Interviewer: How does a small protein grip a surface where acidic side chains crowd around hydrophobic patches, without burying charges unpaired? That is the problem posed by this MafI family immunity protein from an unclassified Streptomyces.

The target sequence, possibly a single domain, is: MTVRLWNQTCDHLDAARAQLTGLPDIDLSATMEFLEHNELGLAFDCLVDLGDDLDLPLSFWQHLDRAAREMRLYSDALHKPHLTAADFCRHQLSAASERE

The starting minibinder is: MIEELAKEYEEVKKELLKLPKRRGLPMALIEGMEKAIEYGLDDLAKELIEVSKEIIENKGEVTREIVIKAYRLREKVFKEAAKLAGIEYESFSQ

Designer: Every structure and binding outcome here is computed, not measured. The binder's fourth helix lies across target A30, F34 and L42, with arginines reaching nearby carboxylates. Its second helix and its tail add contacts. Each variant is compared with the parent sequence, the best design so far, and replacements always refer to the binder.

Interviewer: What do L25R and E31M do in the second helix?

Designer: They are predicted to be harmful. Position 25 only grazes the target either way. Methionine at 31 trades a hydrogen bond to target T84 for packing on P81 and T84, while binder K21 and R72 lose salt bridges.

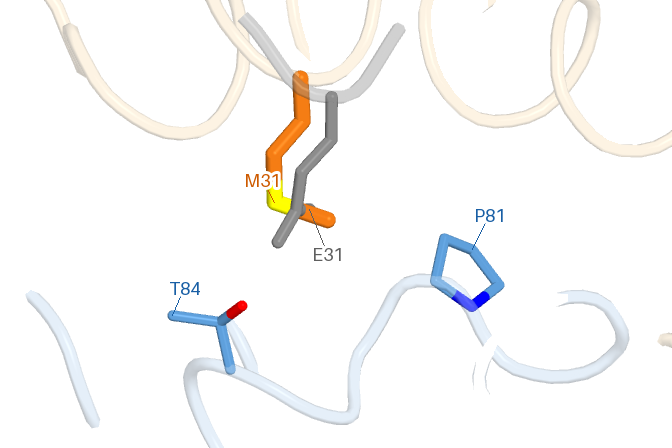
E31M beside target P81 and T84, with the old side chain gray, the new one orange and target residues blue, as in every close-up. In every panel, a dashed line is a polar contact in that particular model; a bond that most other predictions lack is treated as absent in the text.

Interviewer: And L25F with F92S?

Designer: This variant is also predicted to be harmful, and the pose shifts. F25 finds no stable partner. In the tail, serine keeps contact with target M71 and hydrogen-bonds to G41's backbone, but loses phenylalanine's packing on M1 and W6.

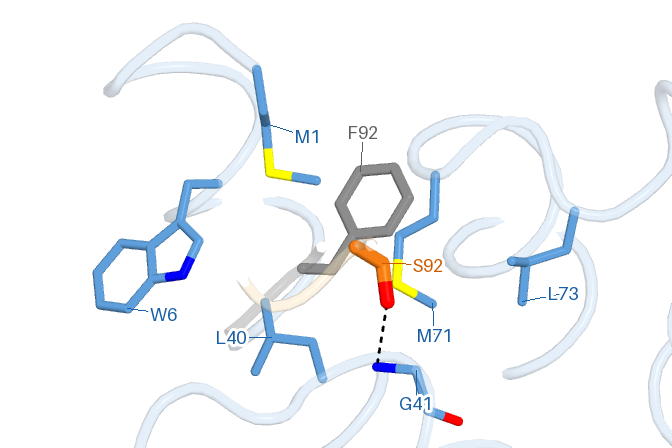
F92S near target M1, W6, G41 and M71.

Interviewer: What about E75A with F92L?

Designer: The pair is predicted to be harmless, though no improvement, so the parent sequence stays. Alanine in the fourth helix withdraws from target L42, and leucine packs only on target M71. Neither original side chain seems essential.

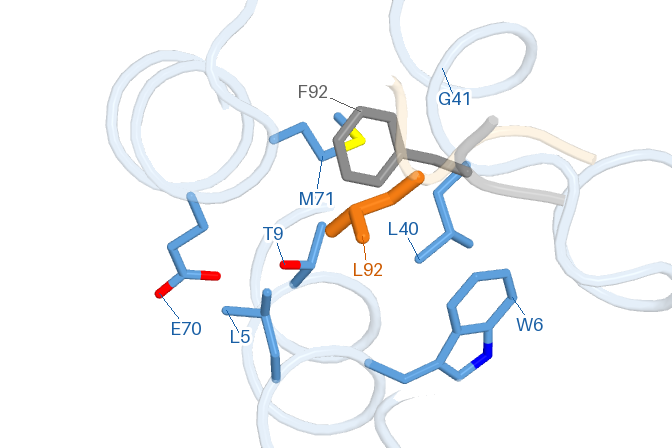
F92L near target W6, L40 and M71.

Interviewer: How do R74F and Y89T fare?

Designer: The prediction is that they are harmful. In the fourth helix, phenylalanine still packs on target P81 but cannot form arginine's salt bridge to D45 or hydrogen bond to P81's backbone. In the tail, threonine loses tyrosine's packing on that same proline. Either change could be responsible.

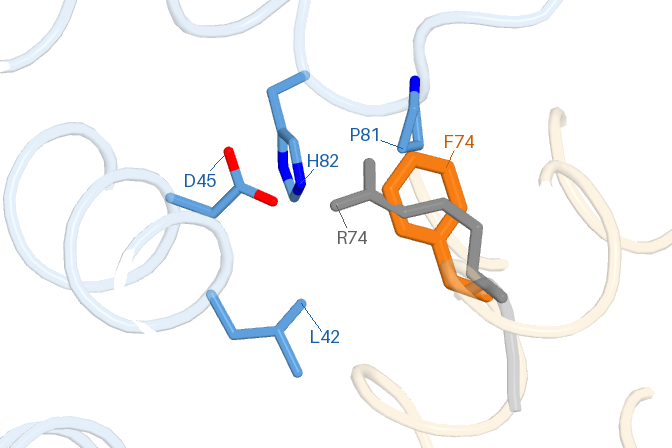
R74F beside target D45 and P81.

Interviewer: What happens with R64K and F92M?

Designer: They are predicted to be harmless, without any gain. Lysine in the fourth helix preserves the salt bridge to target E33, and methionine packs on target W6 and M71, so both keep much of the original chemistry.

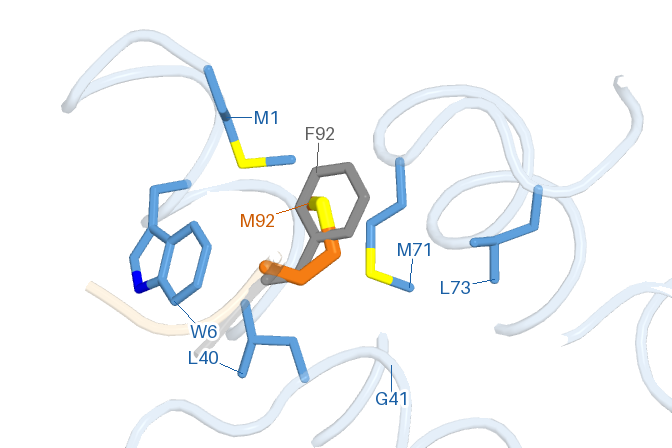
F92M near target W6 and M71.

Interviewer: And R74I with Y89L?

Designer: These are predicted to be harmful. Isoleucine makes no lasting target contact, and leucine merely brushes target H79. Both positions have let go of target P81, and the D45 salt bridge is gone.

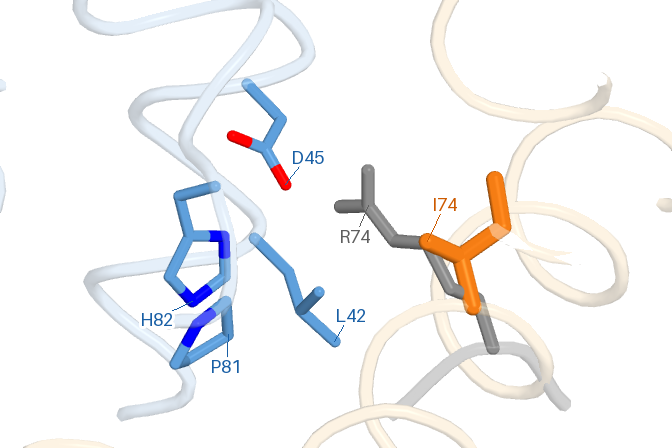
R74I near target D45 and P81.

Interviewer: What about K35Y in the second helix and E90H in the tail?

Designer: That combination is predicted to be harmful. Binder K35 only skims target H79, but E90 forms a salt bridge with target R72. Neither new residue holds a contact, so the lost charge pair is a plausible cause.

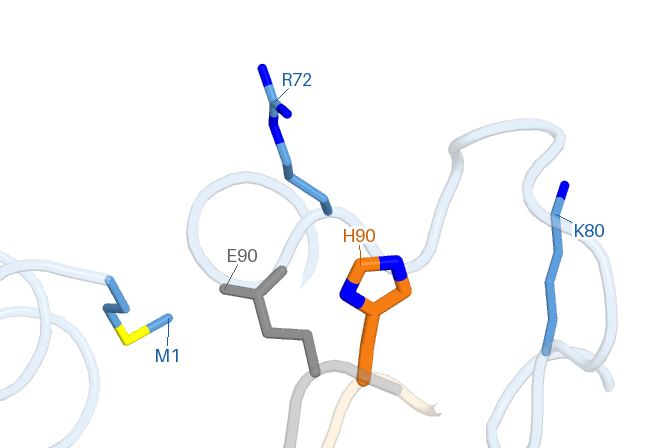
E90H near target R72 and K80.

Interviewer: How about I68F with F92Q?

Designer: They are predicted to be very harmful, and no reliable pose emerges. In the parent sequence, I68 of the fourth helix nestles against target A30, E33 and F34. An aromatic ring may not fit, but there are no trustworthy new contacts to confirm that.

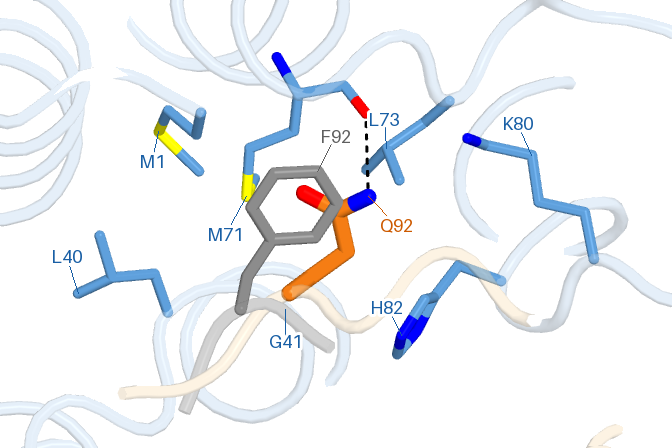
F92Q with target L40, G41 and M71.

Interviewer: And E31L with F92G?

Designer: This pair is predicted to be harmless, leaving the parent sequence in place. Leucine loses the hydrogen bond to target T84, and glycine only brushes the target around L40 and M71. Binder E75 gains a hydrogen bond to target H82. The phenylalanine at 92 again looks dispensable.

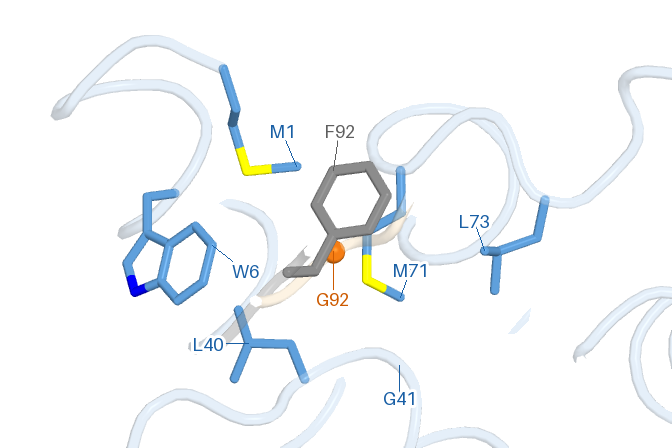
F92G near target L40, G41 and M71.

Interviewer: What do G24I and F92H do?

Designer: They are predicted to be very helpful, and both enter the parent sequence. Glycine in the second helix hardly meets the target, whereas isoleucine packs on target D45, V48, D49, T84, A85 and F88, and its backbone hydrogen-bonds to D49. Histidine keeps the backbone bond to target L40, adds a hydrogen bond to M71's backbone and packs on M71 and L73. Filling a vacant, partly hydrophobic hollow with I24 is an attractive explanation, but neither replacement appears alone.

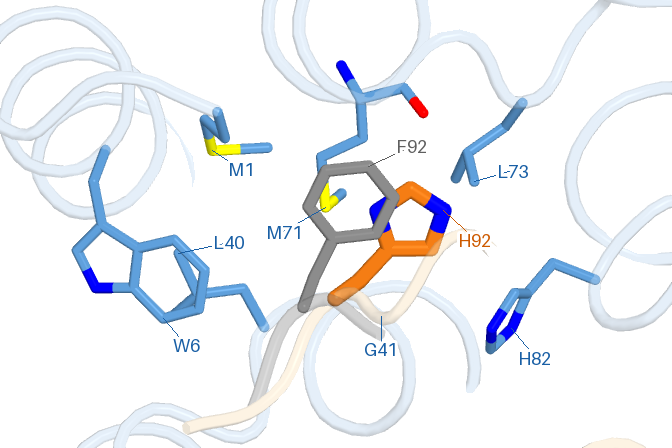
F92H beside target L40, M71 and L73.

Interviewer: From that parent sequence, what about I24M and Y89L?

Designer: Together they are predicted to be harmful. Methionine retains most of isoleucine's contacts but misses target D45, and leucine at 89 has no stable partner. Every variant replacing Y89 has fallen back, suggesting that its ring on target P81 matters.

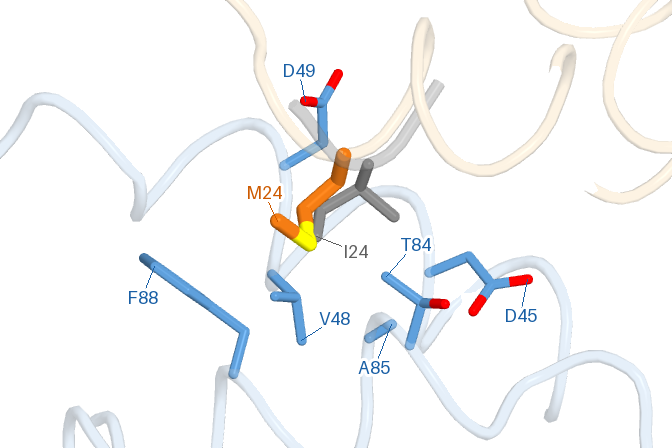
I24M among target D45, V48, D49, A85 and F88.

Interviewer: And E31Q with R72Y?

Designer: They are predicted to be harmless, and are not adopted. Glutamine moves its hydrogen bond from target T84 to P81's backbone. Tyrosine in the fourth helix gives up salt bridges to target E33 and E39 but packs on F34, E39 and L42, which may compensate.

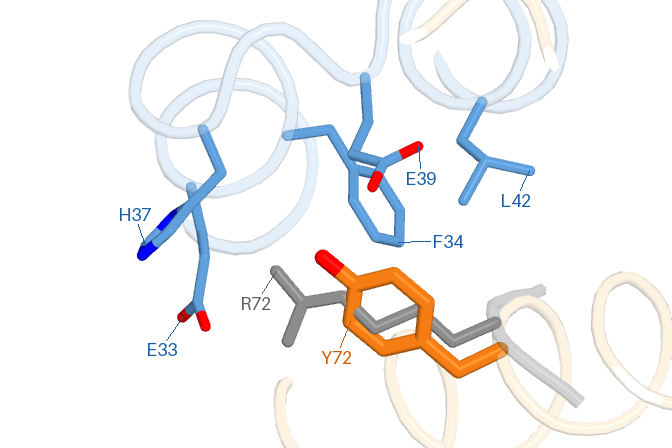
R72Y beside target E33, F34, E39 and L42.

Interviewer: What happens with L25V and I68L?

Designer: The variant is predicted to be very harmful. Valine still grazes target D49, and leucine touches the same residues as isoleucine, so these contacts don't explain the drop. Binder I24, R72 and E75 each lose some packing, perhaps because altered branching disturbs the fit.

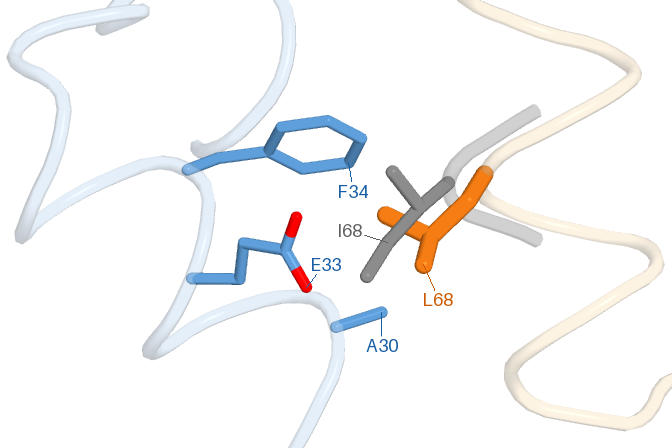
I68L against target A30, E33 and F34.

Interviewer: How do E31S and I68K fare?

Designer: They too are predicted to be very harmful. Serine loses the hydrogen bond to target T84. Lysine pairs with target E33 but leaves A30, while binder R72 loses its hold on E33 and F34. Since other replacements at 31 are tolerated, position 68 is the likelier cause.

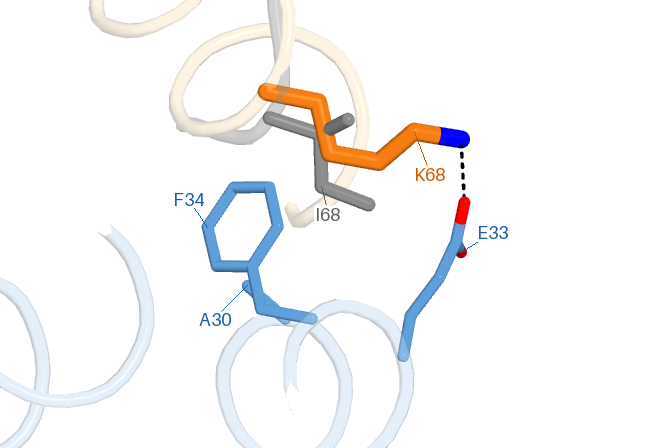
I68K near target A30, E33 and F34.

Interviewer: What about K21N, in the loop before the second helix, with L25H?

Designer: The pair is predicted to be very harmful. Asparagine still packs on target D53, and histidine gains packing on D49 and a hydrogen bond to D52. However, binder R22 loses its salt bridge to D49, and R23 its backbone bond to D52. The new contacts may come at their neighbours' expense.

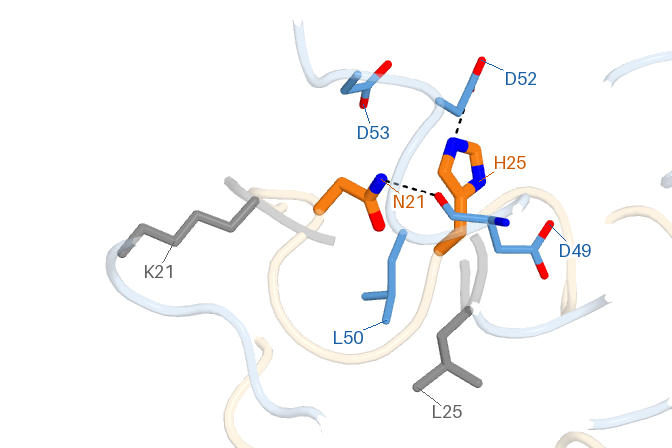
K21N and L25H near target D49, D52 and D53, with the old binder laid onto the new pose.

Interviewer: And R22K with R74F?

Designer: These are predicted to be harmless, and the parent sequence stands. Lysine swaps the salt bridge to target D49 for a hydrogen bond to its backbone. Phenylalanine loses the D45 salt bridge but stays on target P81. That bridge looks dispensable here, which casts more suspicion on Y89T in the earlier R74F variant.

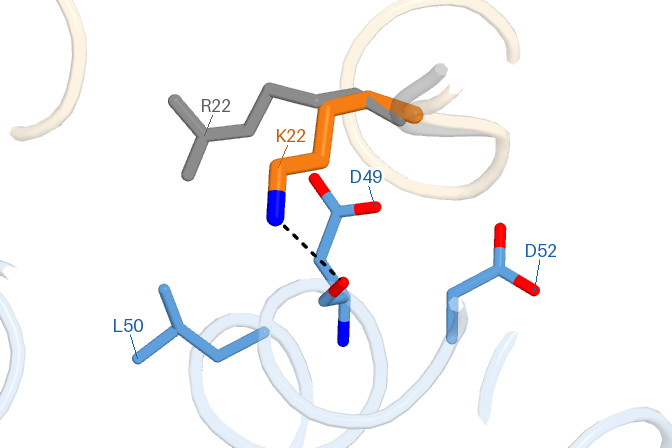
R22K beside target D49, L50 and D52.

Interviewer: What do E31D and V67K do?

Designer: They are predicted to be helpful, and both are carried forward. Aspartate keeps the hydrogen bond to target T84. Lysine in the fourth helix retains valine's packing on target A30 and extends to C46, probably using its long hydrocarbon stem. Binder R22 switches its salt bridge from target D49 to D53, and R23 gains one with D52. The credit cannot be divided between the replacements.

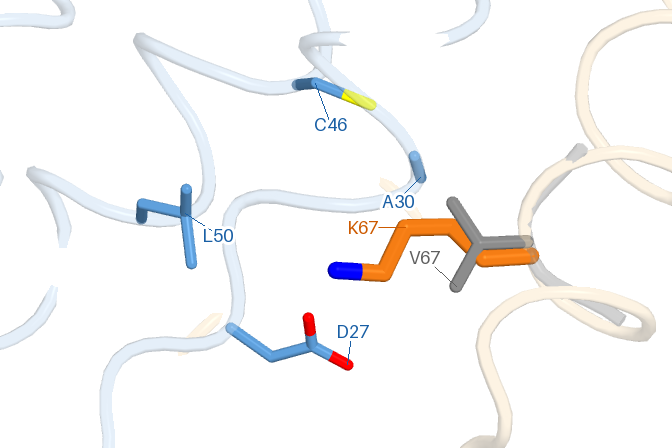
V67K near target D27, A30, C46 and L50.

Interviewer: Which design comes out best overall?

Designer: That one, carrying G24I, E31D, V67K and F92H. It is predicted to be far better than the start, with a confidently modelled interface.

Its sequence is: MIEELAKEYEEVKKELLKLPKRRILPMALIDGMEKAIEYGLDDLAKELIEVSKEIIENKGEVTREIKIKAYRLREKVFKEAAKLAGIEYESHSQ

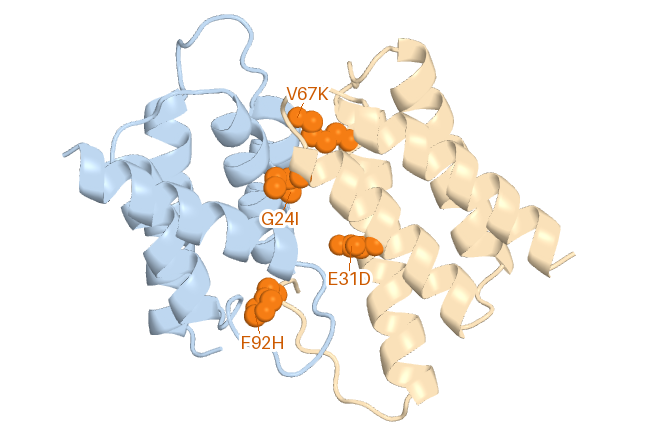
The whole final complex, with the target pale blue, the binder pale orange and side chains that differ from the start as orange spheres.

Interviewer: So what does this target want from a binder?

Designer: The predictions favor hydrophobic anchors bordered by charge pairs. That means isoleucine at binder position 24 against target V48, A85 and F88, isoleucine at 68 against A30 and F34, and aromatic rings at 78 and 89 on P81. Binder Y71, never varied, covers target F34 and L42.

Around them, the favored design has basic residues at 22, 23 and 64 facing target carboxylates, lysine reaching from 67, aspartate at 31, and glutamate at 90 facing target R72. Histidine suits 92, though that position is tolerant, and 72 and 74 can accept aromatic rings.

Avoid replacing I68, Y89 or even the lightly contacting L25. Every variant that does so is predicted to be harmful, although each also carries another replacement.